# Editing a minibinder against the allophycocyanin alpha chain

The binder covered a surface of helices and loops on the *Synechocystis* allophycocyanin alpha chain, where nonpolar side chains lay beside charged residues and exposed backbone groups.

Target sequence: SIVTKSIVNADAEARYLSPGELDRIKAFVTGGAARLRIAETLTGSRETIVKQAGDRLFQKRPDIVSPGGNAYGEEMTATCLRDMDYYLRLVTYGVVSGDVTPIEEIGLVGVREMYRSLGTPIEAVAQSVREMKEVASGLMSSDDAAEASAYFDFVIGKMS

Starting 86-residue binder: SEIERLKKELREANRRLYNLLKQLDATDDPKVREELQKQIKAVIRRILELREKLKGDPDAPYPPGFFFWNFKILYRLWREVVAEMQ

The predicted pose of the binder on its target:
Amino acid sequence: SIVTKSIVNADAEARYLSPGELDRIKAFVTGGAARLRIAETLTGSRETIVKQAGDRLFQKRPDIVSPGGNAYGEEMTATCLRDMDYYLRLVTYGVVSGDVTPIEEIGLVGVREMYRSLGTPIEAVAQSVREMKEVASGLMSSDDAAEASAYFDFVIGKMS
Amino acid sequence: SEIERLKKELREANRRLYNLLKQLDATDDPKVREELQKQIKAVIRRILELREKLKGDPDAPYPPGFFFWNFKILYRLWREVVAEMQ
């Protein structure tokens, strides 16, 4: 986080936190109410977000729900929705912390390489997160949606 | 044809991987989990071998689901298999 990072940097130079570092920490604290509100919205609406995003995904990518696709059939569809829920949960961790680092460290290390090795269509995974971003954006103010979008976009970018 | 046979085998291996991961999630028994992990590694190896033989075919089958929710265990086992194949 910005707090931990600032402390590590200051200690590496054997110094107290600078006025600029304290100003950035104050801004982080001041932003906490918005971050919590966003995380609460995503968490409380997670079933709606995943269901509606899944419907949008399958409409735009019928190949994945056709024979041979990785969401074909009721069981495989449910598995894909469960995976989308996991990506949404990672986004909430980033939002509450104000930092993409938890998203990367908990959920994304090595995933792209493994997907490519096994042939998983990474573009469909990216699209699934994009659809969740669009549904989630409709559930909050435009300012909150703009803030949340940075965390969704981080996940999407790692699947490109 | 040979390509059709390889694609059938790959589809079966991909389904086997999914079913093993599902079984792994359904048990807390350490002995059963250890055996399942050995079987998962064997099927990952088979998948990678088949995919190498089908290299360049845009229609090569791929696994069902995104595999994400067991990803830490799957990722570790996949890394072990890749290292063992080198």

All structures and outcomes here were computed, not measured. Each variant was compared with the parent sequence, the best design so far. Residues belong to the binder unless assigned to the target.

## Variant 1

Our model estimated that W69E, K72P and W78Y diminished binding. Glu69 formed a salt bridge with target Arg82, but the tryptophan's packing there was lost, and Tyr78 no longer reached target Leu118. Pro72 may also have strained helix 3. The edits were dropped.

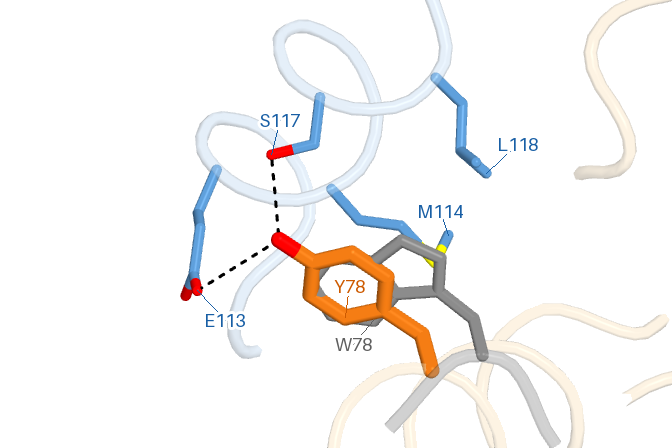
W78Y, with the old side chain gray, the new one orange, and target Glu113, Met114, Ser117 and Leu118 blue. Each close-up shows one of several predicted models, with close polar atoms joined by dashes; a bond that most other predictions lack is treated as absent in the text.

## Variant 2

With P63A, W69E, K72H and W78Y, the modelled binder appeared to bind far less tightly. Loop residue Ala63 traded contact with target Leu118 for target Gly119, and Tyr18 let go of target Thr79. Glu69 again paired with target Arg82, apparently without compensating.

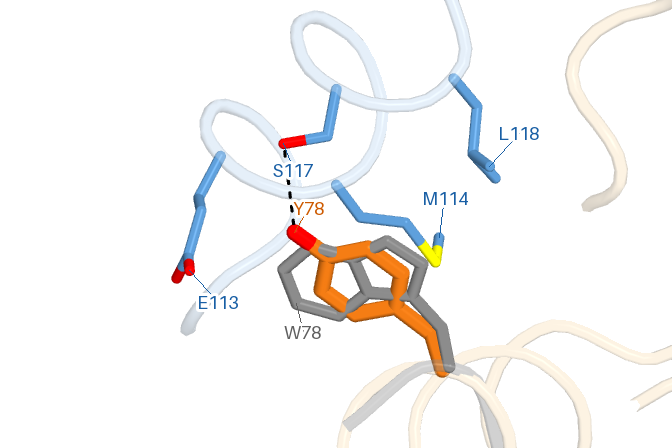
W78Y beside target Glu113, Met114, Ser117 and Leu118.

## Variant 3

In our computational screen, R51W, P64Y and W78H were predicted to weaken binding greatly. The original residues had touched target Met76, Ser117 and Leu118, among others. The variant could not be placed reliably, so its contacts were unknown.

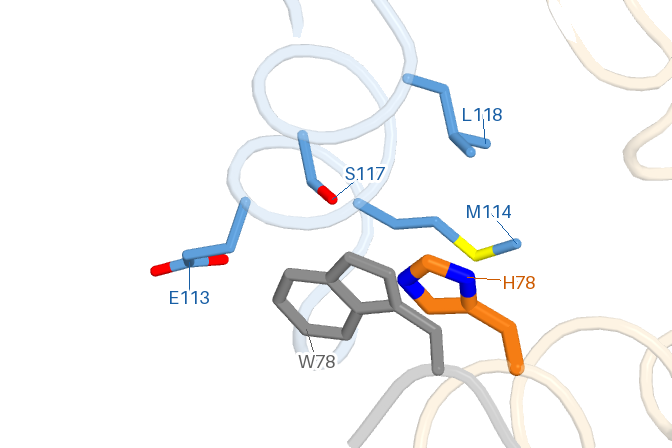
W78H near target Met114, Ser117 and Leu118.

## Variant 4

Our model estimated that Y62E, W69K, N70H and A83E left binding about the same. Glu62 hydrogen-bonded to the backbone of target Gly68 and Asn70, but sat near target Asp63, where repulsion may have offset the gain. Lys69 lay against target Tyr86 instead of Arg82. The parent sequence stayed.

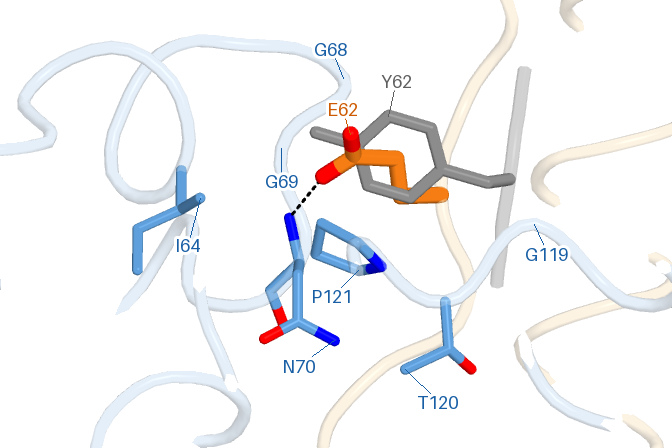
Y62E beside target Gly68, Gly69 and Asn70.

## Variant 5

With R5K, P63A, W69F and A83E, the binder was predicted to bind less tightly. Phe69 still rested on target Arg82, but both it and Phe66 lost backbone hydrogen bonds to target Asp83, suggesting a less secure loop.

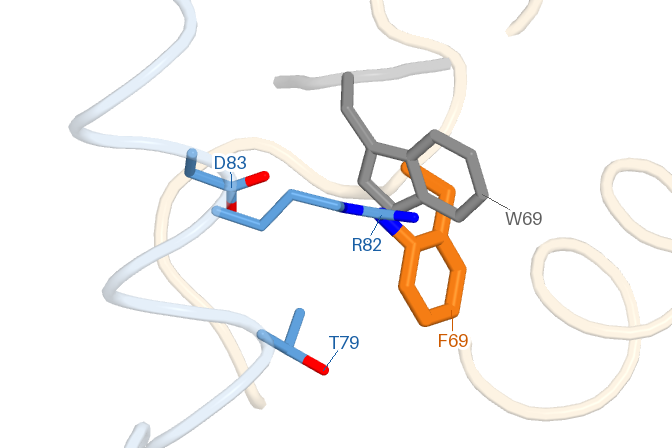
W69F near target Thr79, Arg82 and Asp83.

## Variant 6

R51S, G65H, F67K and W69D were predicted to weaken binding sharply. No dependable complex emerged. The three edited loop residues had bonded through their backbones to target Asn70 or Asp83, an arrangement the new side chains may have disturbed.

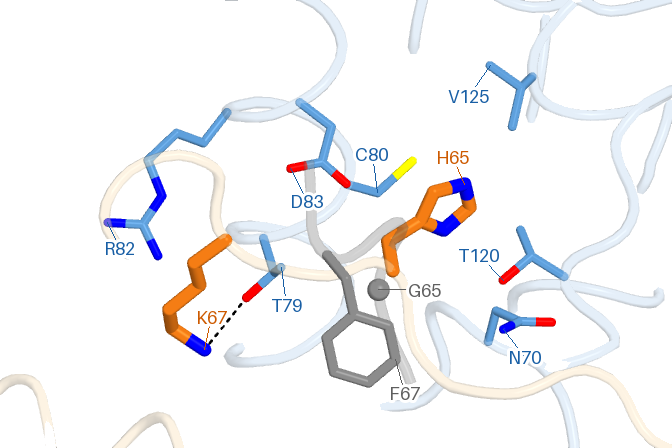
G65H and F67K near target Asn70, Arg82 and Asp83.

## Variant 7

Our model estimated that Y18W, A60V and A83E made little difference to binding. On helix 1, Trp18 still covered target Glu75 and Met76 but lacked the tyrosine's hydrogen bonds. A new salt bridge from Asp25 to target Arg82 may have compensated. None of the edits was kept.

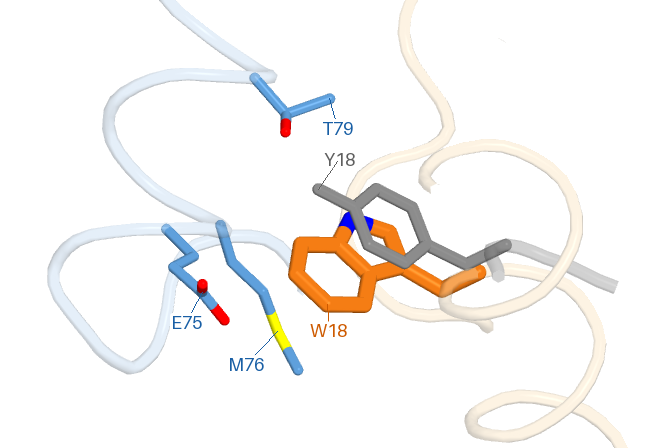
Y18W beside target Glu75, Met76 and Thr79.

## Variant 8

With Y18N, Y62N and W69D, modelled binding was looser. Asn18 only grazed the target, and Asn62 covered less of the target's loops. Losing aromatic surface probably outweighed the salt bridge between Asp69 and target Arg82.

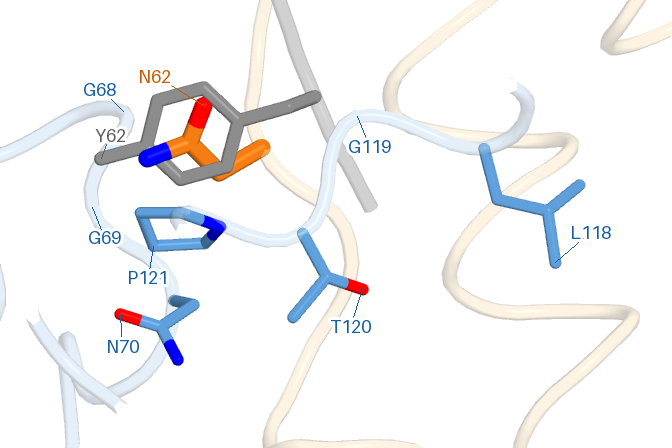
Y62N near target Gly68, Asn70 and Pro121.

## Variant 9

Y62F, F68Y and L74A were predicted to weaken binding. Tyr68 kept the phenylalanine's packing and added a hydrogen bond to the backbone of target Gly107. On helix 3, however, Ala74 scarcely reached target Met114, a plausible source of the loss.

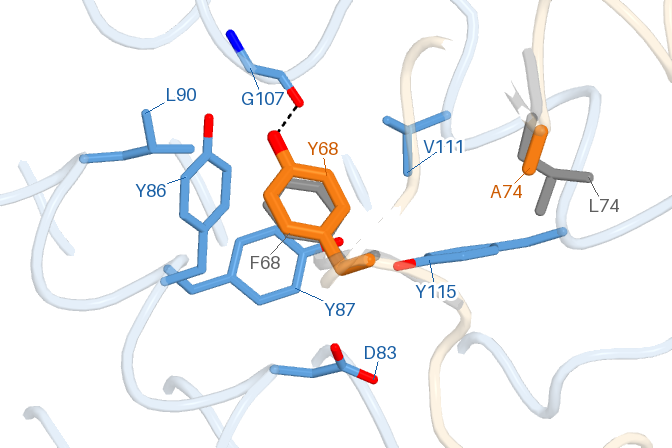
F68Y and L74A with target Tyr86, Tyr87, Gly107 and Val111.

## Variant 10

Our model estimated that P63T, P64Q and G65Y diminished binding. Tyr65 found target Leu118, but the binder shifted and Tyr62 lost contact with target Gly69, Asn70 and Gly119. The two prolines and the glycine may have set the loop's shape.

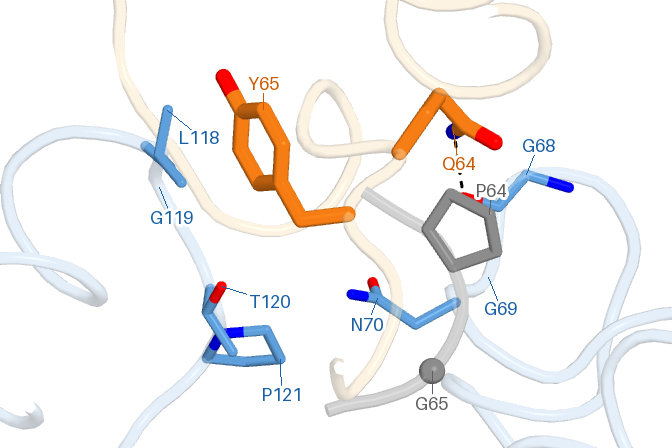
G65Y and P64Q near target Gly68, Asn70 and Leu118, with the old binder laid onto the new pose.

## Variant 11

With Y18R, I47A, F66T and Y75N, the binder was expected to bind far less tightly. Its position was uncertain. The edits removed three rings that had met target Met76, Cys80 and Met114, plausibly stripping nonpolar contact from several places at once.

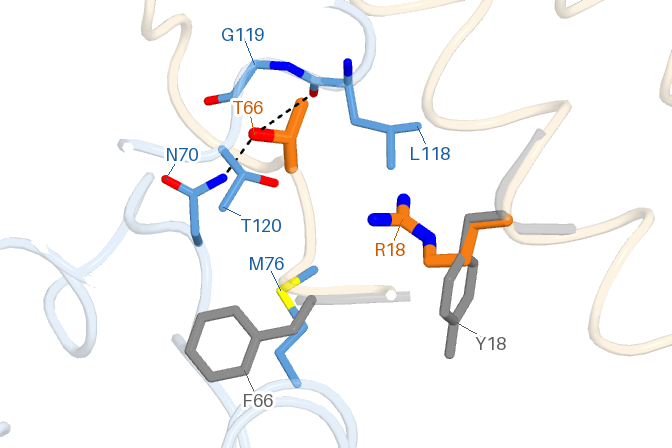
F66T and Y18R with target Asn70, Met76 and Leu118, the old binder overlaid on the new pose.

## Variant 12

R51I, F67Y and W78F were predicted to weaken binding severely. Neither Ile51 nor Phe78 had a side chain able to replace the original hydrogen bonds to target Ser117, though without a trustworthy structure this explanation remained tentative.

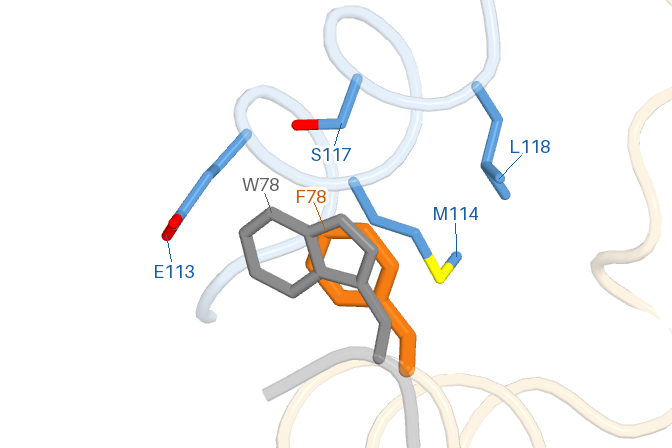
W78F near target Met114, Ser117 and Leu118.

## Variant 13

Our model estimated that R51F, F68W, W69K and Y75I greatly diminished binding. The binder moved, and Trp68 left target Tyr87, Leu90 and Val111 for more charged surroundings, perhaps because it was too bulky. Phe51 lost the hydrogen bond to target Ser117, and Lys69 made no lasting contact.

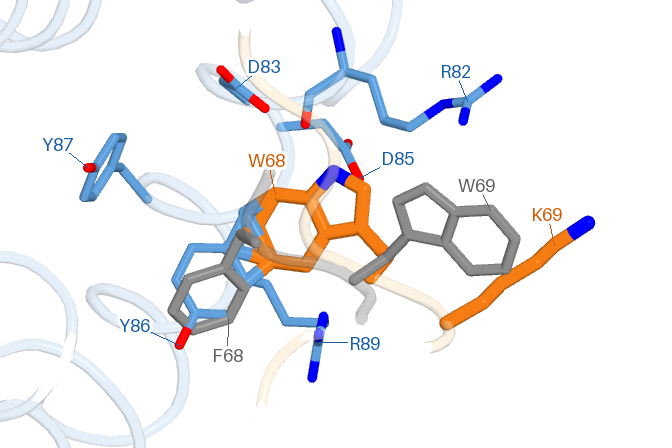
F68W and W69K near target Arg82, Asp83 and Tyr86, with the old binder superimposed on the new pose.

## Variant 14

With K22S, P64W, F71I and W78V, the modelled binder appeared to bind about as tightly. Ser22 gave up a salt bridge to target Glu75, and Val78 hardly touched the target. Wider packing by Trp64 and Ile71, with Arg15 now pairing with target Glu75, may have balanced this. The parent sequence was retained.

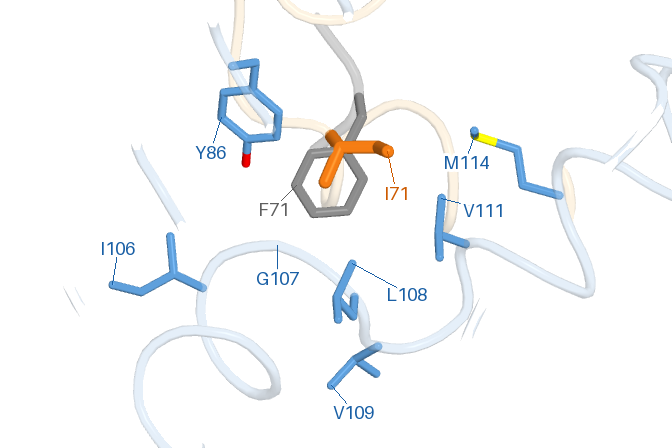
F71I beside target Gly107, Val111 and Met114.

## Variant 15

N14Y, Y18F, Y62K and W69F were predicted to leave binding essentially unchanged. Both phenylalanines preserved aromatic packing. Lys62 lost most of its predecessor's contacts, possibly offset by a hydrogen bond from Tyr14 to the backbone of target Leu118. These edits were set aside.

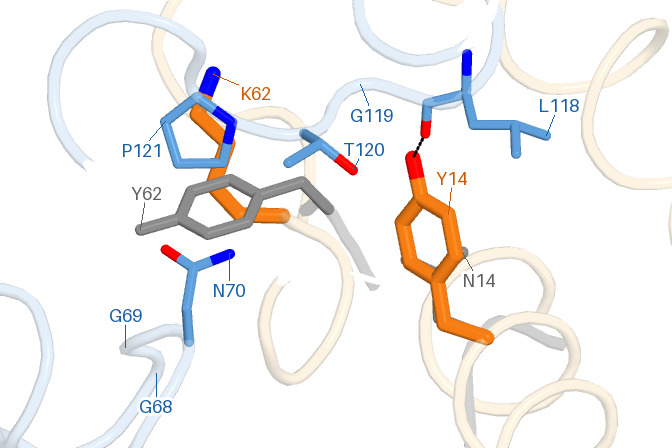
Y62K and N14Y near target Asn70, Leu118 and Gly119.

## Variant 16

Our model estimated that Y62Q, F71Y and W78Y boosted binding. Gln62 bonded to the backbone of target Gly68 and Asn70, as Glu62 had, but without the negative charge. Phe71 had touched only target Val111, whereas Tyr71 also reached target Gly107 and Met114 and hydrogen-bonded to the backbone of target Val109 and Val111.

Tyr78 added a hydrogen bond to target Glu113, although it had done so in variant 1 too, and no edit was tested alone. This variant became the parent sequence.

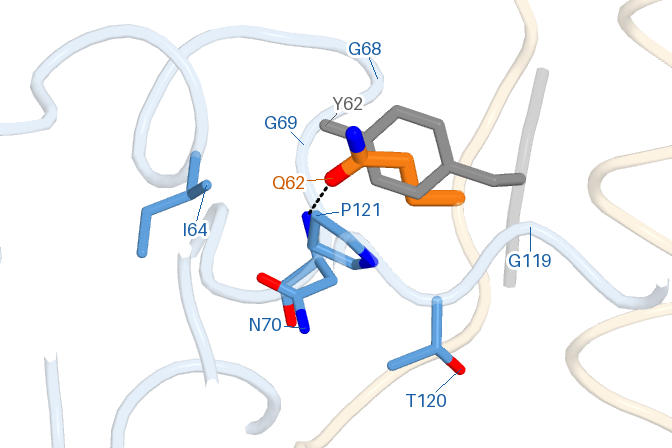
Y62Q beside target Gly68, Gly69, Asn70 and Pro121.

## Variant 17

With V43A, F68M and L74F, the binder was predicted to bind more tightly. Phe68 had no stable contact in the new parent sequence, while Met68 settled against target Asp83, Tyr86, Tyr87 and Gly107, perhaps helped by its flexibility. Phe74 extended the leucine's contact with target Met114 to target Leu118, suiting that nonpolar patch. Ala43 stayed off the interface. All three edits were carried forward.

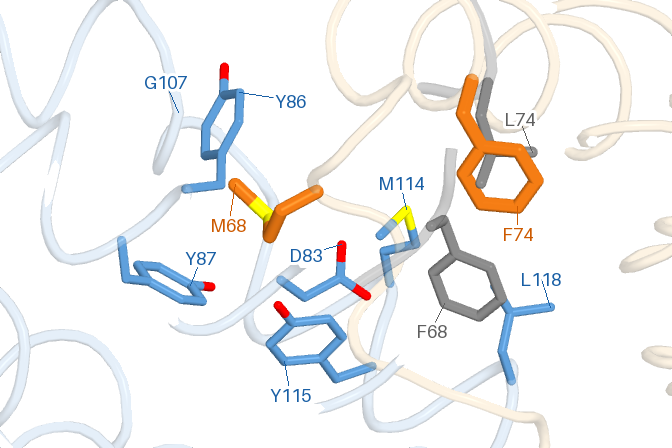
F68M and L74F with target Tyr86, Tyr87, Met114 and Leu118, the old binder laid onto the new pose.

## Variant 18

Y18W, P63A, F66Y and F67G were predicted to strengthen binding slightly. Trp18 added contact with target Met76 and a hydrogen bond to target Thr79. Ala63 bonded through its backbone to target Asn70 and Gly119, and Gly67 did so to target Arg82 and Asp83. Most packing at positions 66 and 67 disappeared, which may have limited the gain. This variant became the parent sequence.

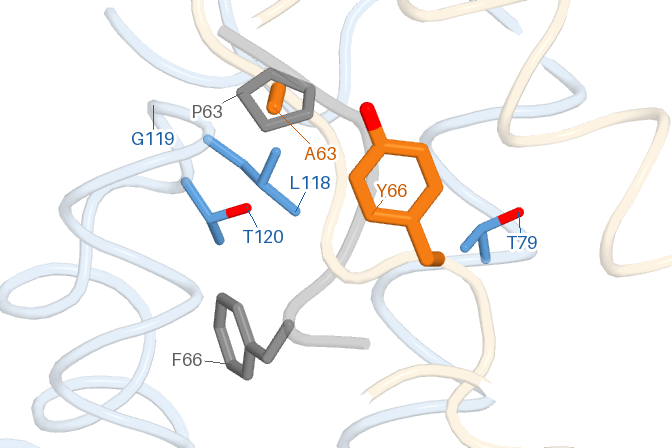
F66Y and P63A near target Thr79, Leu118 and Gly119, with the old binder overlaid on the new pose.

## Variant 19

Our model estimated that A63L, Y71M, K72S and R79D greatly diminished binding. The resulting complex was too uncertain to interpret. Met71 lacked the hydroxyl suited to the target's backbone, and Asp79 may have repelled target Glu113. The edits were discarded.

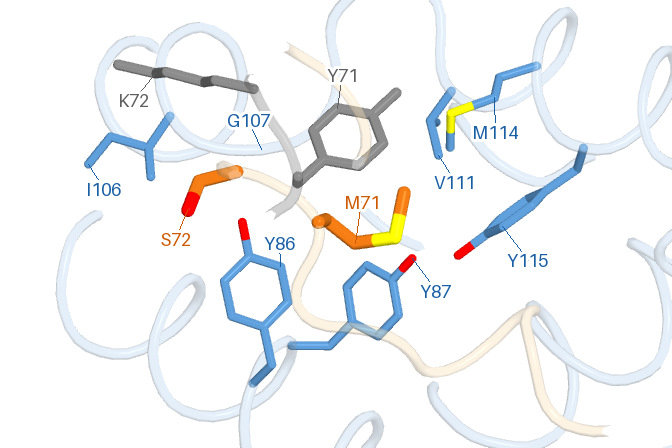
Y71M and K72S near target Ile106, Gly107, Val111 and Met114.

## The final design

Variant 18 was the best overall, with predicted binding far better than at the start. It carried Y18W, V43A, Y62Q, P63A, F66Y, F67G, F68M, F71Y, L74F and W78Y.

Final sequence: SEIERLKKELREANRRLWNLLKQLDATDDPKVREELQKQIKAAIRRILELREKLKGDPDAPQAPGYGMWNYKIFYRLYREVVAEMQ

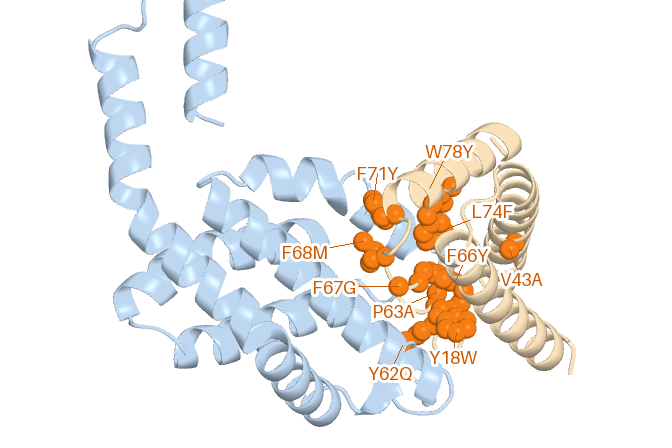
The final complex, with the target pale blue, the binder pale orange and side chains changed from the start as orange spheres.

## What this target wants from a binder

Because edits always came in groups, preferences at single positions were inferences. On helix 3, the predictions favored aromatic residues at 71, 74, 75 and 78 around target Met114, with tyrosine hydroxyls at 71 and 78 reaching polar partners. On helix 2, Arg51 bonded to target Ser117, beside nonpolar contacts from Ile47 and Leu48. On helix 1, Arg15 and an aromatic residue at 18 suited target Glu75 and Met76.

In the loop, the predictions favored neutral Gln62, flexible Met68 against target Tyr86 and Tyr87, and Trp69 over target Arg82. Backbone hydrogen bonds to target Asn70 and Asp83 recurred, made in the final design partly by small residues at 63 and 67, although Ala63 also appeared in two poorer variants.

The predictions argued against replacing Arg51 or Gly65, shrinking position 74, removing several interface rings together, or exchanging Trp69 for an acidic residue, even when it gained a salt bridge.